The target is the ATP-dependent Clp protease adapter protein ClpS from Aphanothecaceae.

Target sequence: MTTEVIEKRSTSSATVRKPAPRYRVLLHNDDFNSMEYVVQTLMQTVAGMTQPQAVDIMMEAHTNGTALVITCALEHAEFYCETLKNHGLTSSIEPDE

Starting minibinder sequence: GEESSSSFEELLREIRRLIRRFRRERRRYREGGRSEFLREIVREIMRLIREAIIIAFEEDSEELQEAIRLYREFFRLEREAGFEEEEEHQ

Co-folded model of the target and the binder:
Amino acid sequence: MTTEVIEKRSTSSATVRKPAPRYRVLLHNDDFNSMEYVVQTLMQTVAGMTQPQAVDIMMEAHTNGTALVITCALEHAEFYCETLKNHGLTSSIEPDE
Amino acid sequence: GEESSSSFEELLREIRRLIRRFRRERRRYREGGRSEFLREIVREIMRLIREAIIIAFEEDSEELQEAIRLYREFFRLEREAGFEEEEEHQ
């Protein structure tokens, strides 16, 4: 027990191995971007996204106002959200609970 | 061959046929018909349009623009004639 704390200085919290919280990246409908541009931007931004997936996301956002793009760790979710916004799209993130 | 490329054209023909059916059933709906029937037609049209857009992205930009124009035409038609006009009766 106590011997396990010998490395407790500043690194003990860094060794905790628990699942990282997951976040949902959302795309919101907008009237300024063409559907083709939205699909291309999604494919260029999100690693591993296929064209059918991007089309589905684009149409879901257009018809229902909001679509789930991907669920991932916070750092990646923030990167995707900011990159989508930098390309002129409307995006946000929320906890995947 | 030619038949593989014609699958997109067959899809558009089916979508246009269903849109004509939508217009007919919309008239009946305004005369007291059931909204569930219209919703089923809308779901089928949207499903086929999605498939057409996916196929067109793989083939060329002219087909893509045609599929997108058809989607926008139907989306506008459905919103103008369907559910928003029902609110005007109040």

Nothing was measured in the lab: every structure and every effect described here came from computational prediction.

## Design 1: E58Y + F75L

E58Y + F75L was predicted to diminish binding sharply. In the starting design, E58 on binder helix 2 only grazed target Q51, while F75 on helix 3 rested against target H62. The variant could not be placed reliably on the target, so neither the added ring at 58 nor the lost ring at 75 could be singled out. The starting design remained the parent.

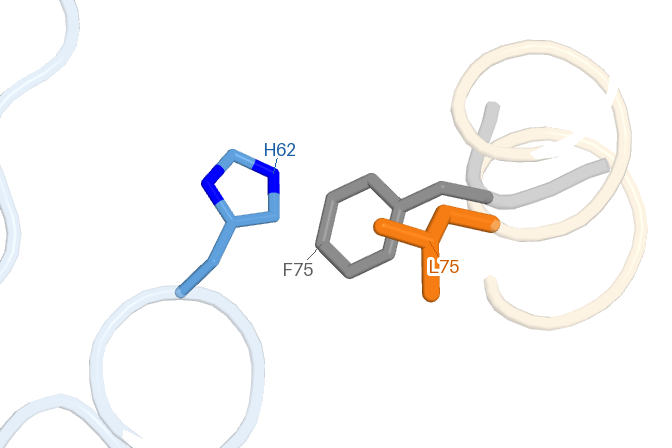
F75L beside target H62, with the old side chain in gray, the new one in orange and target residues in blue. These views use one predicted model apiece and draw its polar contacts as dashes; the description keeps to bonds found in a majority of the models.

## Design 2: F75H

With F75H alone, predicted affinity was lower, and the swap was dropped. Histidine kept a flat ring where phenylalanine had met target H62, but a more polar one. That suggested a preference for a nonpolar group here, although the modelled complex was too uncertain to show what the histidine did.

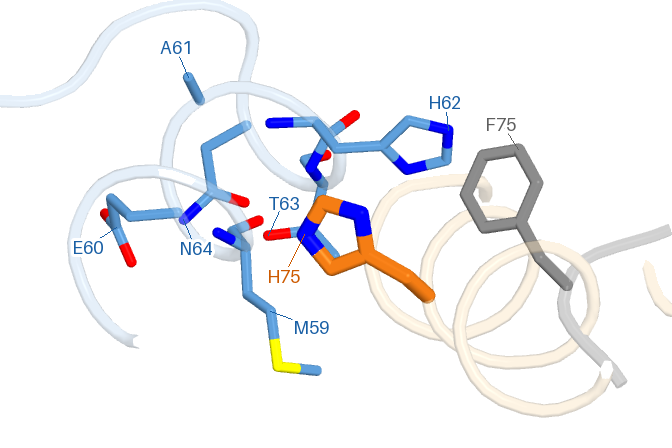
F75H laid onto the parent's pose, near target H62, T63 and their neighbours.

## Design 3: R50I + F75W

R50I + F75W was expected to reduce affinity greatly. In the parent, R50 on helix 2 formed a salt bridge with target D56 and lay against M59. Isoleucine could not supply that charge, and tryptophan may have been too bulky beside target H62. No dependable binding mode emerged to test either idea, and the pair was discarded.

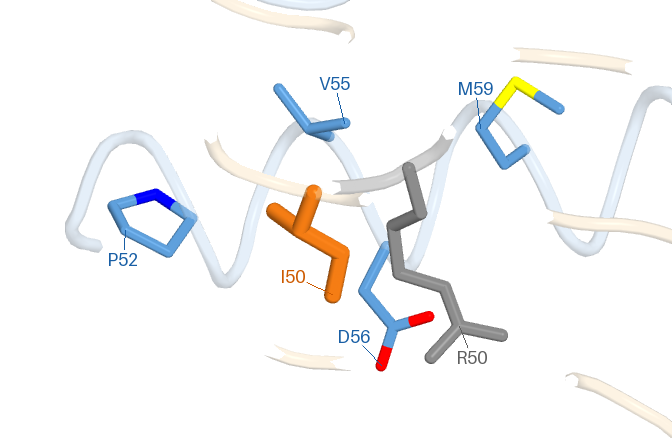
R50I with target P52, V55, D56 and M59.

## Design 4: R50W

R50W was predicted to diminish binding and was not kept. The binder settled into a different orientation, with W50 against target M35, V39, Q51 and V55 instead of D56 and M59. The indole found hydrophobic company, but the new arrangement apparently did not make up for the old one and its salt bridge.

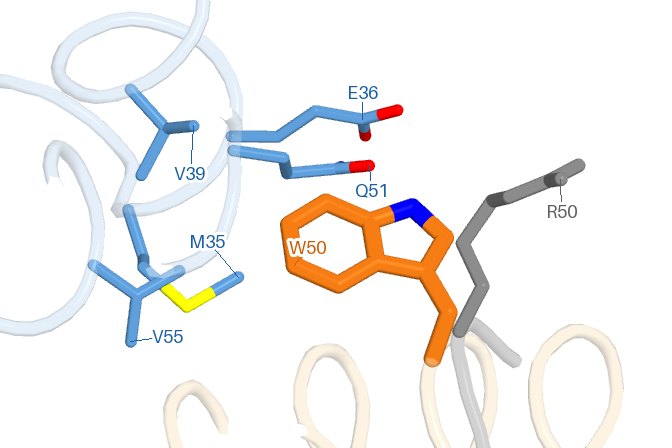
R50W with the parent laid onto the new pose, among target M35, E36, V39, Q51 and V55.

## Design 5: I68S + F75L

Predicted affinity was much lower for I68S + F75L, and the parent stood. Both swaps fell on binder helix 3, where I68 had touched target M35 and F75 had touched H62. A small, polar serine seemed a poor partner for methionine, but the variant had no trustworthy placement, and the cost could not be divided between the swaps.

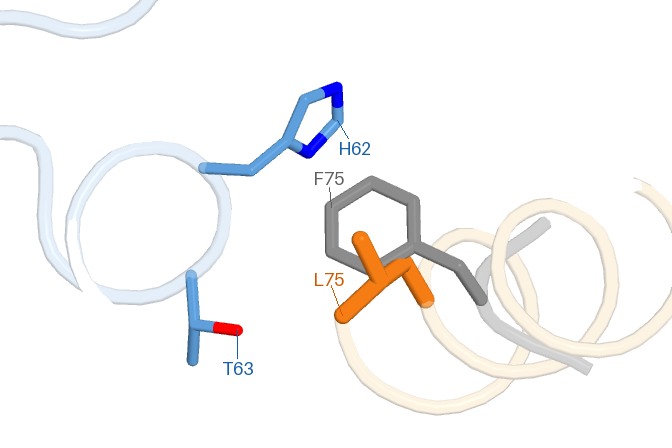
F75L next to target H62 and T63.

## Design 6: F57I + F75T

F57I + F75T was expected to reduce affinity severely. The parent's F57 spread its ring across target E36, V39, Q51 and V55, and F75 covered target H62. Both gave way to smaller, beta-branched residues, which plausibly left less surface for packing, though the new contacts could not be resolved. Neither swap was retained.

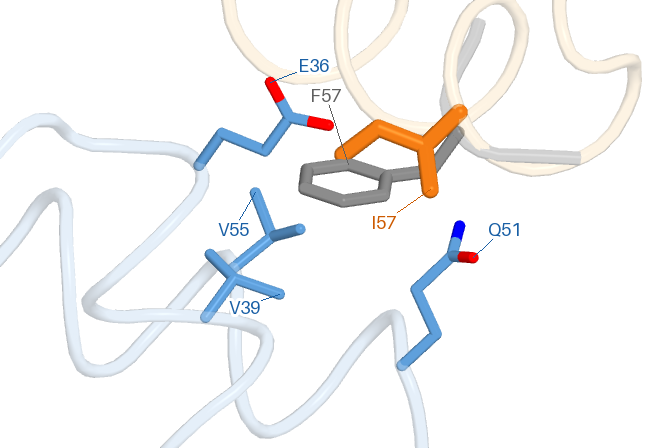
F57I laid onto the parent's pose, with target E36, V39, Q51 and V55.

## Design 7: I53M + F57Y

For I53M + F57Y, predicted affinity was far lower. Binder I53 and F57, a turn apart on helix 2, had both leaned on target V55. The swaps looked conservative, but a longer, flexible methionine or a partly buried tyrosine hydroxyl might have disturbed that shared patch. Without a convincing complex this remained conjecture, and the parent was unchanged.

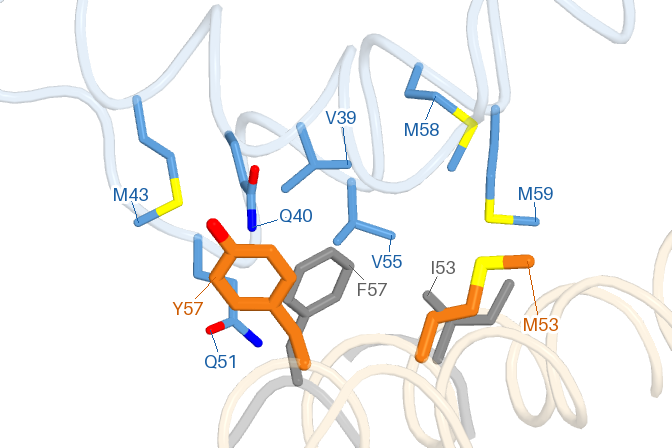
I53M + F57Y near target residues including V39, Q51, V55 and M59.

## Design 8: I68F

I68F was predicted to boost binding. Where isoleucine had reached only target M35, phenylalanine kept that contact and extended to E36 and M58. Aromatic rings pack well against methionine, and the larger side chain probably filled space that isoleucine had left open. This design became the parent.

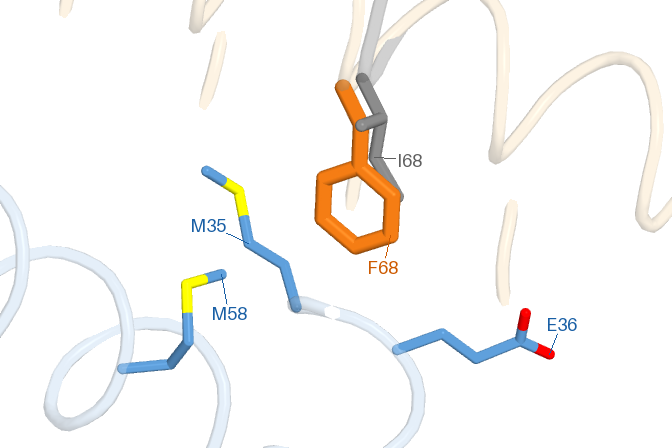
I68F against target M35, E36 and M58.

## Design 9: F75V + E78I

F75V + E78I was expected to enhance affinity greatly, and both swaps were carried forward. V75 still met target H62, while binder position 78 had no persistent contact before or after. The contacts changed at neighbouring binder residues: Y71 traded its hydrogen bond to target H62 for one to the backbone of M59, and R79 gained one to the backbone of H62.

A compact, nonpolar valine may have let helix 3 seat better. However, neither swap was tried alone, so the gain belonged to the pair.

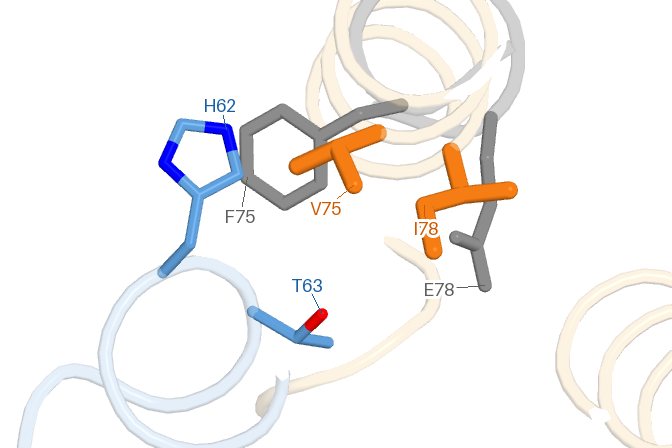
F75V + E78I with target H62 and T63.

## Design 10: I54L + Y71F

Predicted affinity was higher with I54L + Y71F, which became the new parent. L54 stayed against target P52 and V55, without the backbone hydrogen bond that I54 had made to Q51. F71 preserved the ring's packing against target M35, M59 and H62, while giving up tyrosine's hydrogen bonds to T63 and the M59 backbone. Binder M46 also came into contact with target T63.

Nonpolar fit seemed to matter more here than those hydrogen bonds, although the contribution of each swap was unknown.

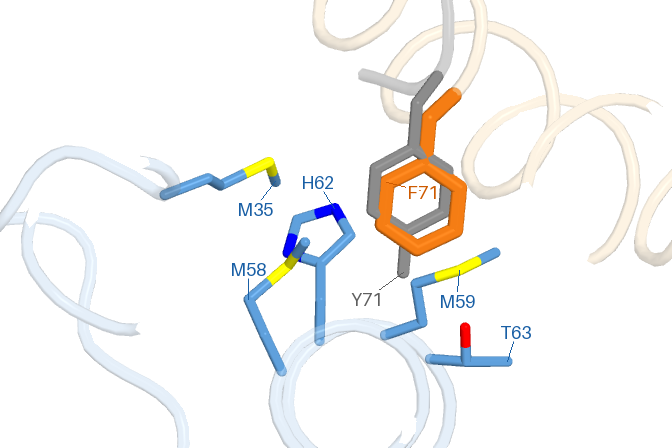
Y71F among target M35, M58, M59, H62 and T63.

## Design 11: R50N + F68K

R50N + F68K was predicted to diminish binding drastically and was rejected. Asparagine removed the charge that had paired with target D56, and lysine put a charge where a ring had lain against target M35, E36 and M58. Either could have been costly, and the binder's position was too uncertain to tell them apart.

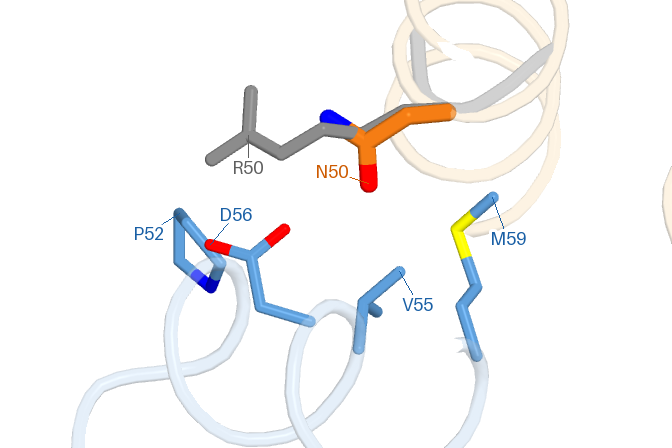
R50N laid onto the parent's pose, with target P52, V55, D56 and M59.

## Design 12: S6R + R72K

S6R + R72K left predicted affinity essentially unchanged, so the parent stayed. Binder position 6, on helix 1, made no lasting contact in either form. K72 lay against target M35 as R72 had, presumably because both offered a long aliphatic stem.

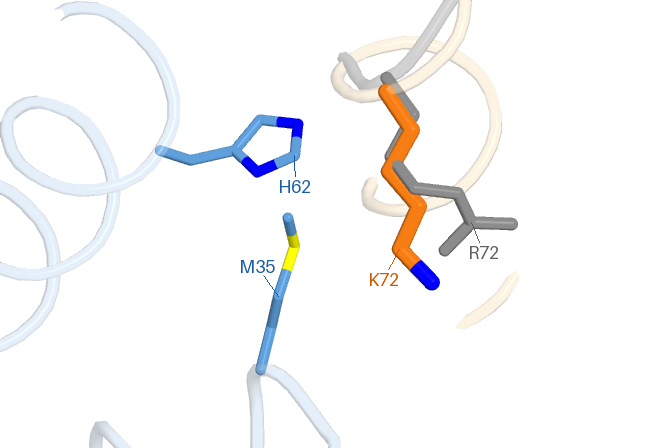
R72K beside target M35 and H62.

## Design 13: R21E + E88I

R21E + E88I made no appreciable difference to predicted binding and was not adopted. Neither the charge reversal on binder helix 1 nor the new hydrophobic residue in the C-terminal loop engaged the target steadily, and neither had the residues they replaced.

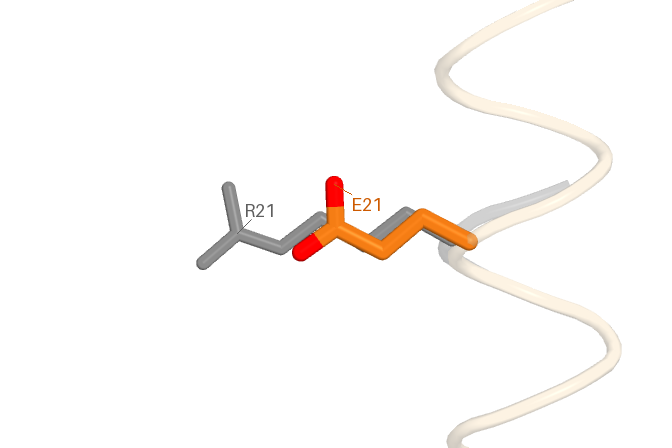
R21E, with no target residue close enough to be drawn.

## Design 14: F68R

F68R was expected to reduce affinity strongly. Arginine still touched target M35 and even formed a salt bridge with E36, but the contact with M58 disappeared. Packing around target M35 also shifted, with binder I53 arriving and R72 leaving. The ion pair apparently could not repay the loss of a ring between the methionines, so F68 stayed.

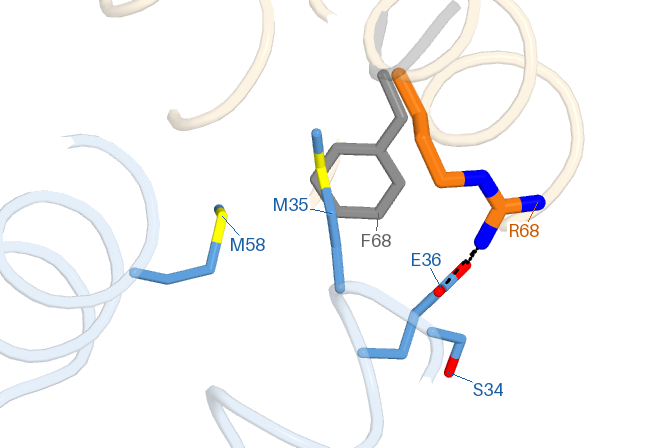
F68R with target S34, M35, E36 and M58.

## Design 15: M46L + E88I

Predicted affinity was about the same for M46L + E88I. The shorter leucine lost methionine's contact with target T63 and only brushed M59, while binder position 88 again found no regular partner. The T63 contact therefore looked dispensable. The parent was retained.

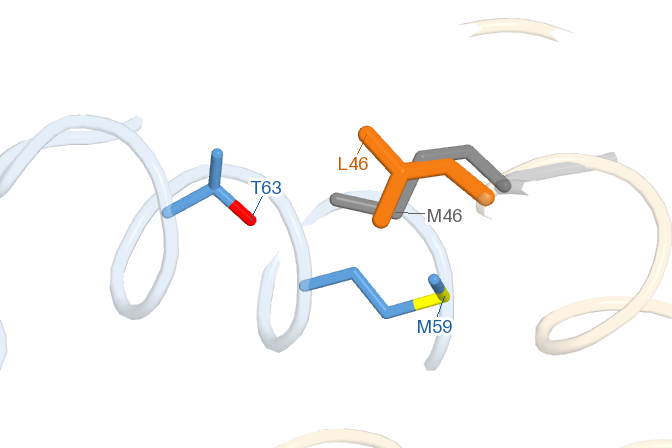
M46L near target M59 and T63.

## Design 16: F57L + E88I

F57L + E88I was expected to leave affinity roughly where it was, and was not taken forward. L57 kept the contact with target Q51 but no longer reached E36, V39 or V55, and I88 skimmed target T63. The contacts did not explain why so much lost packing cost so little. Since E88I had appeared in other neutral pairs, the simplest reading was that this parent did not need a ring at 57.

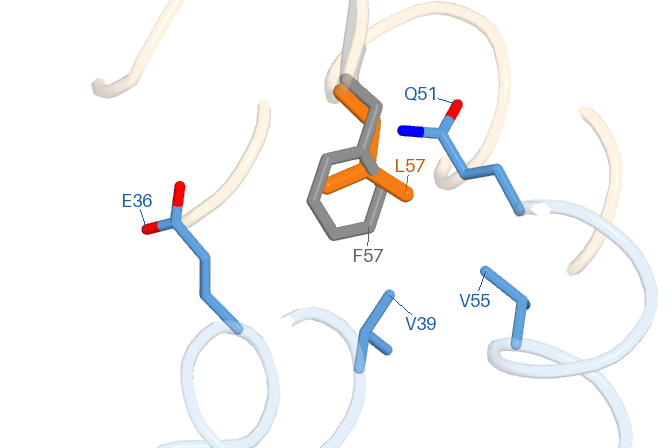
F57L with target E36, V39, Q51 and V55.

## Design 17: R72P

With R72P, predicted affinity was far lower, and the swap was discarded. Proline still touched target M35, but binder F68 lost target M58, F71 picked it up, and M46 lost target T63. Lysine had been tolerated here, so the likely trouble was the backbone: proline lacks the amide hydrogen that a helix needs, and it probably distorted helix 3 beside its main packing residues.

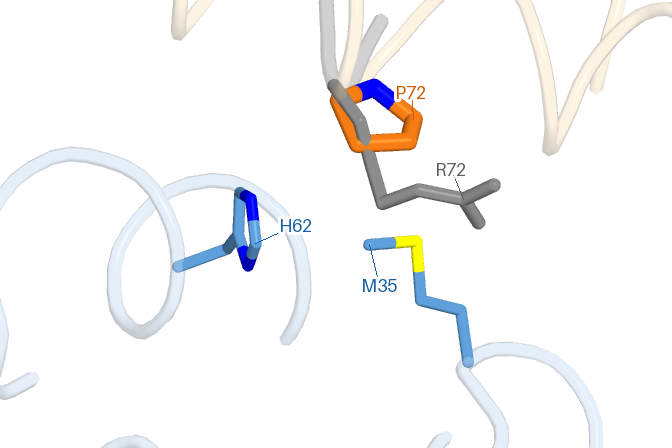
R72P beside target M35 and H62.

## Design 18: E63L

E63L had little effect on predicted binding. Although it sat on binder helix 3, neither glutamate nor leucine held a contact with the target, so the added hydrophobic surface presumably went unused. The parent stood.

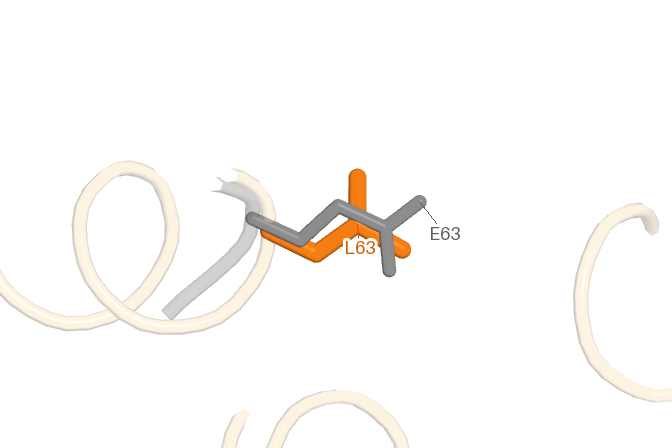
E63L, with no target residue near enough to show.

## Design 19: F37G + R72K

Predicted affinity for F37G + R72K was comparable to the parent's, and neither swap was kept. Binder position 37, on helix 2, had no sustained target contact with or without its ring, and K72 again preserved the contact with target M35. Glycine can destabilize a helix, but no such cost showed in the binding prediction.

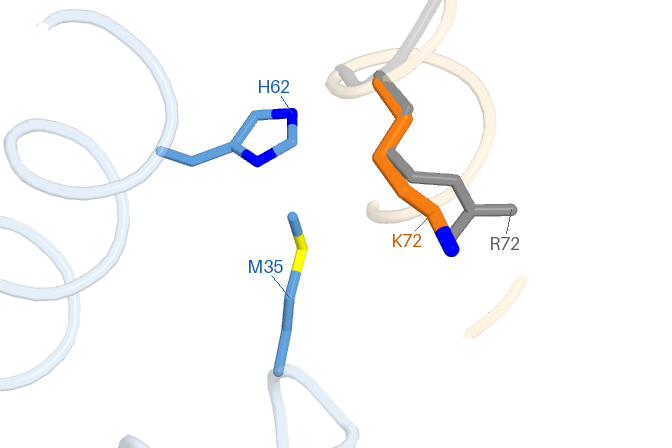
R72K with target M35 and H62.

## The resulting binder

The best design overall was design 10, which carried I54L + I68F + Y71F + F75V + E78I. Its predicted affinity was much higher than that of the starting design, and its interface was modelled with confidence.

Final sequence: GEESSSSFEELLREIRRLIRRFRRERRRYREGGRSEFLREIVREIMRLIREAILIAFEEDSEELQEAFRLFREFVRLIREAGFEEEEEHQ

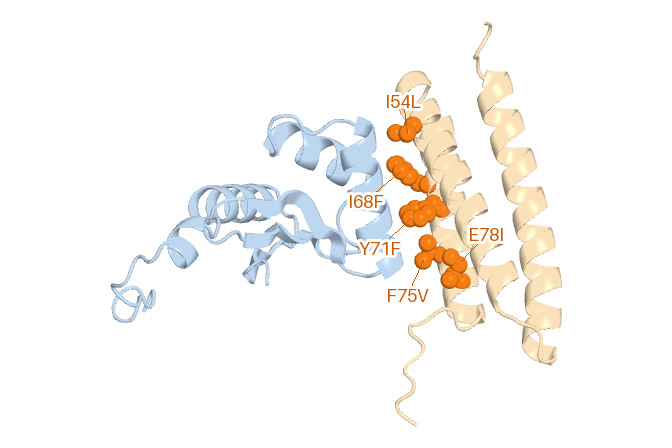
The whole final complex, with the target in pale blue, the binder in pale orange and side chains that differ from the start as orange spheres.

## What the target wanted

The predictions favored a largely nonpolar face on binder helices 2 and 3, laid over target M35, V55, M58 and M59. On helix 3, that meant phenylalanine at 68 to reach target M35 and M58, and a ring at 71 against M35, M59 and H62, with no need for a hydroxyl. A small nonpolar valine at 75, introduced together with I78, suited target H62, whose backbone also took a hydrogen bond from binder R79. Position 72 accepted either arginine or lysine against target M35.

On helix 2, the predictions favored arginine at 50, paired with target D56, and aliphatic residues at 53 and 54 around target V55. Phenylalanine at 57 covered the patch by target V39 and Q51. Leucine was tolerated there in the improved binder, whereas isoleucine and tyrosine appeared only in earlier, unfavorable pairs.

The changes to avoid, by these predictions, were a positive charge at 68 even when it made a salt bridge, replacement of R50, histidine at 75 and proline within helix 3. Designs that changed only positions outside the interface left predicted binding about the same.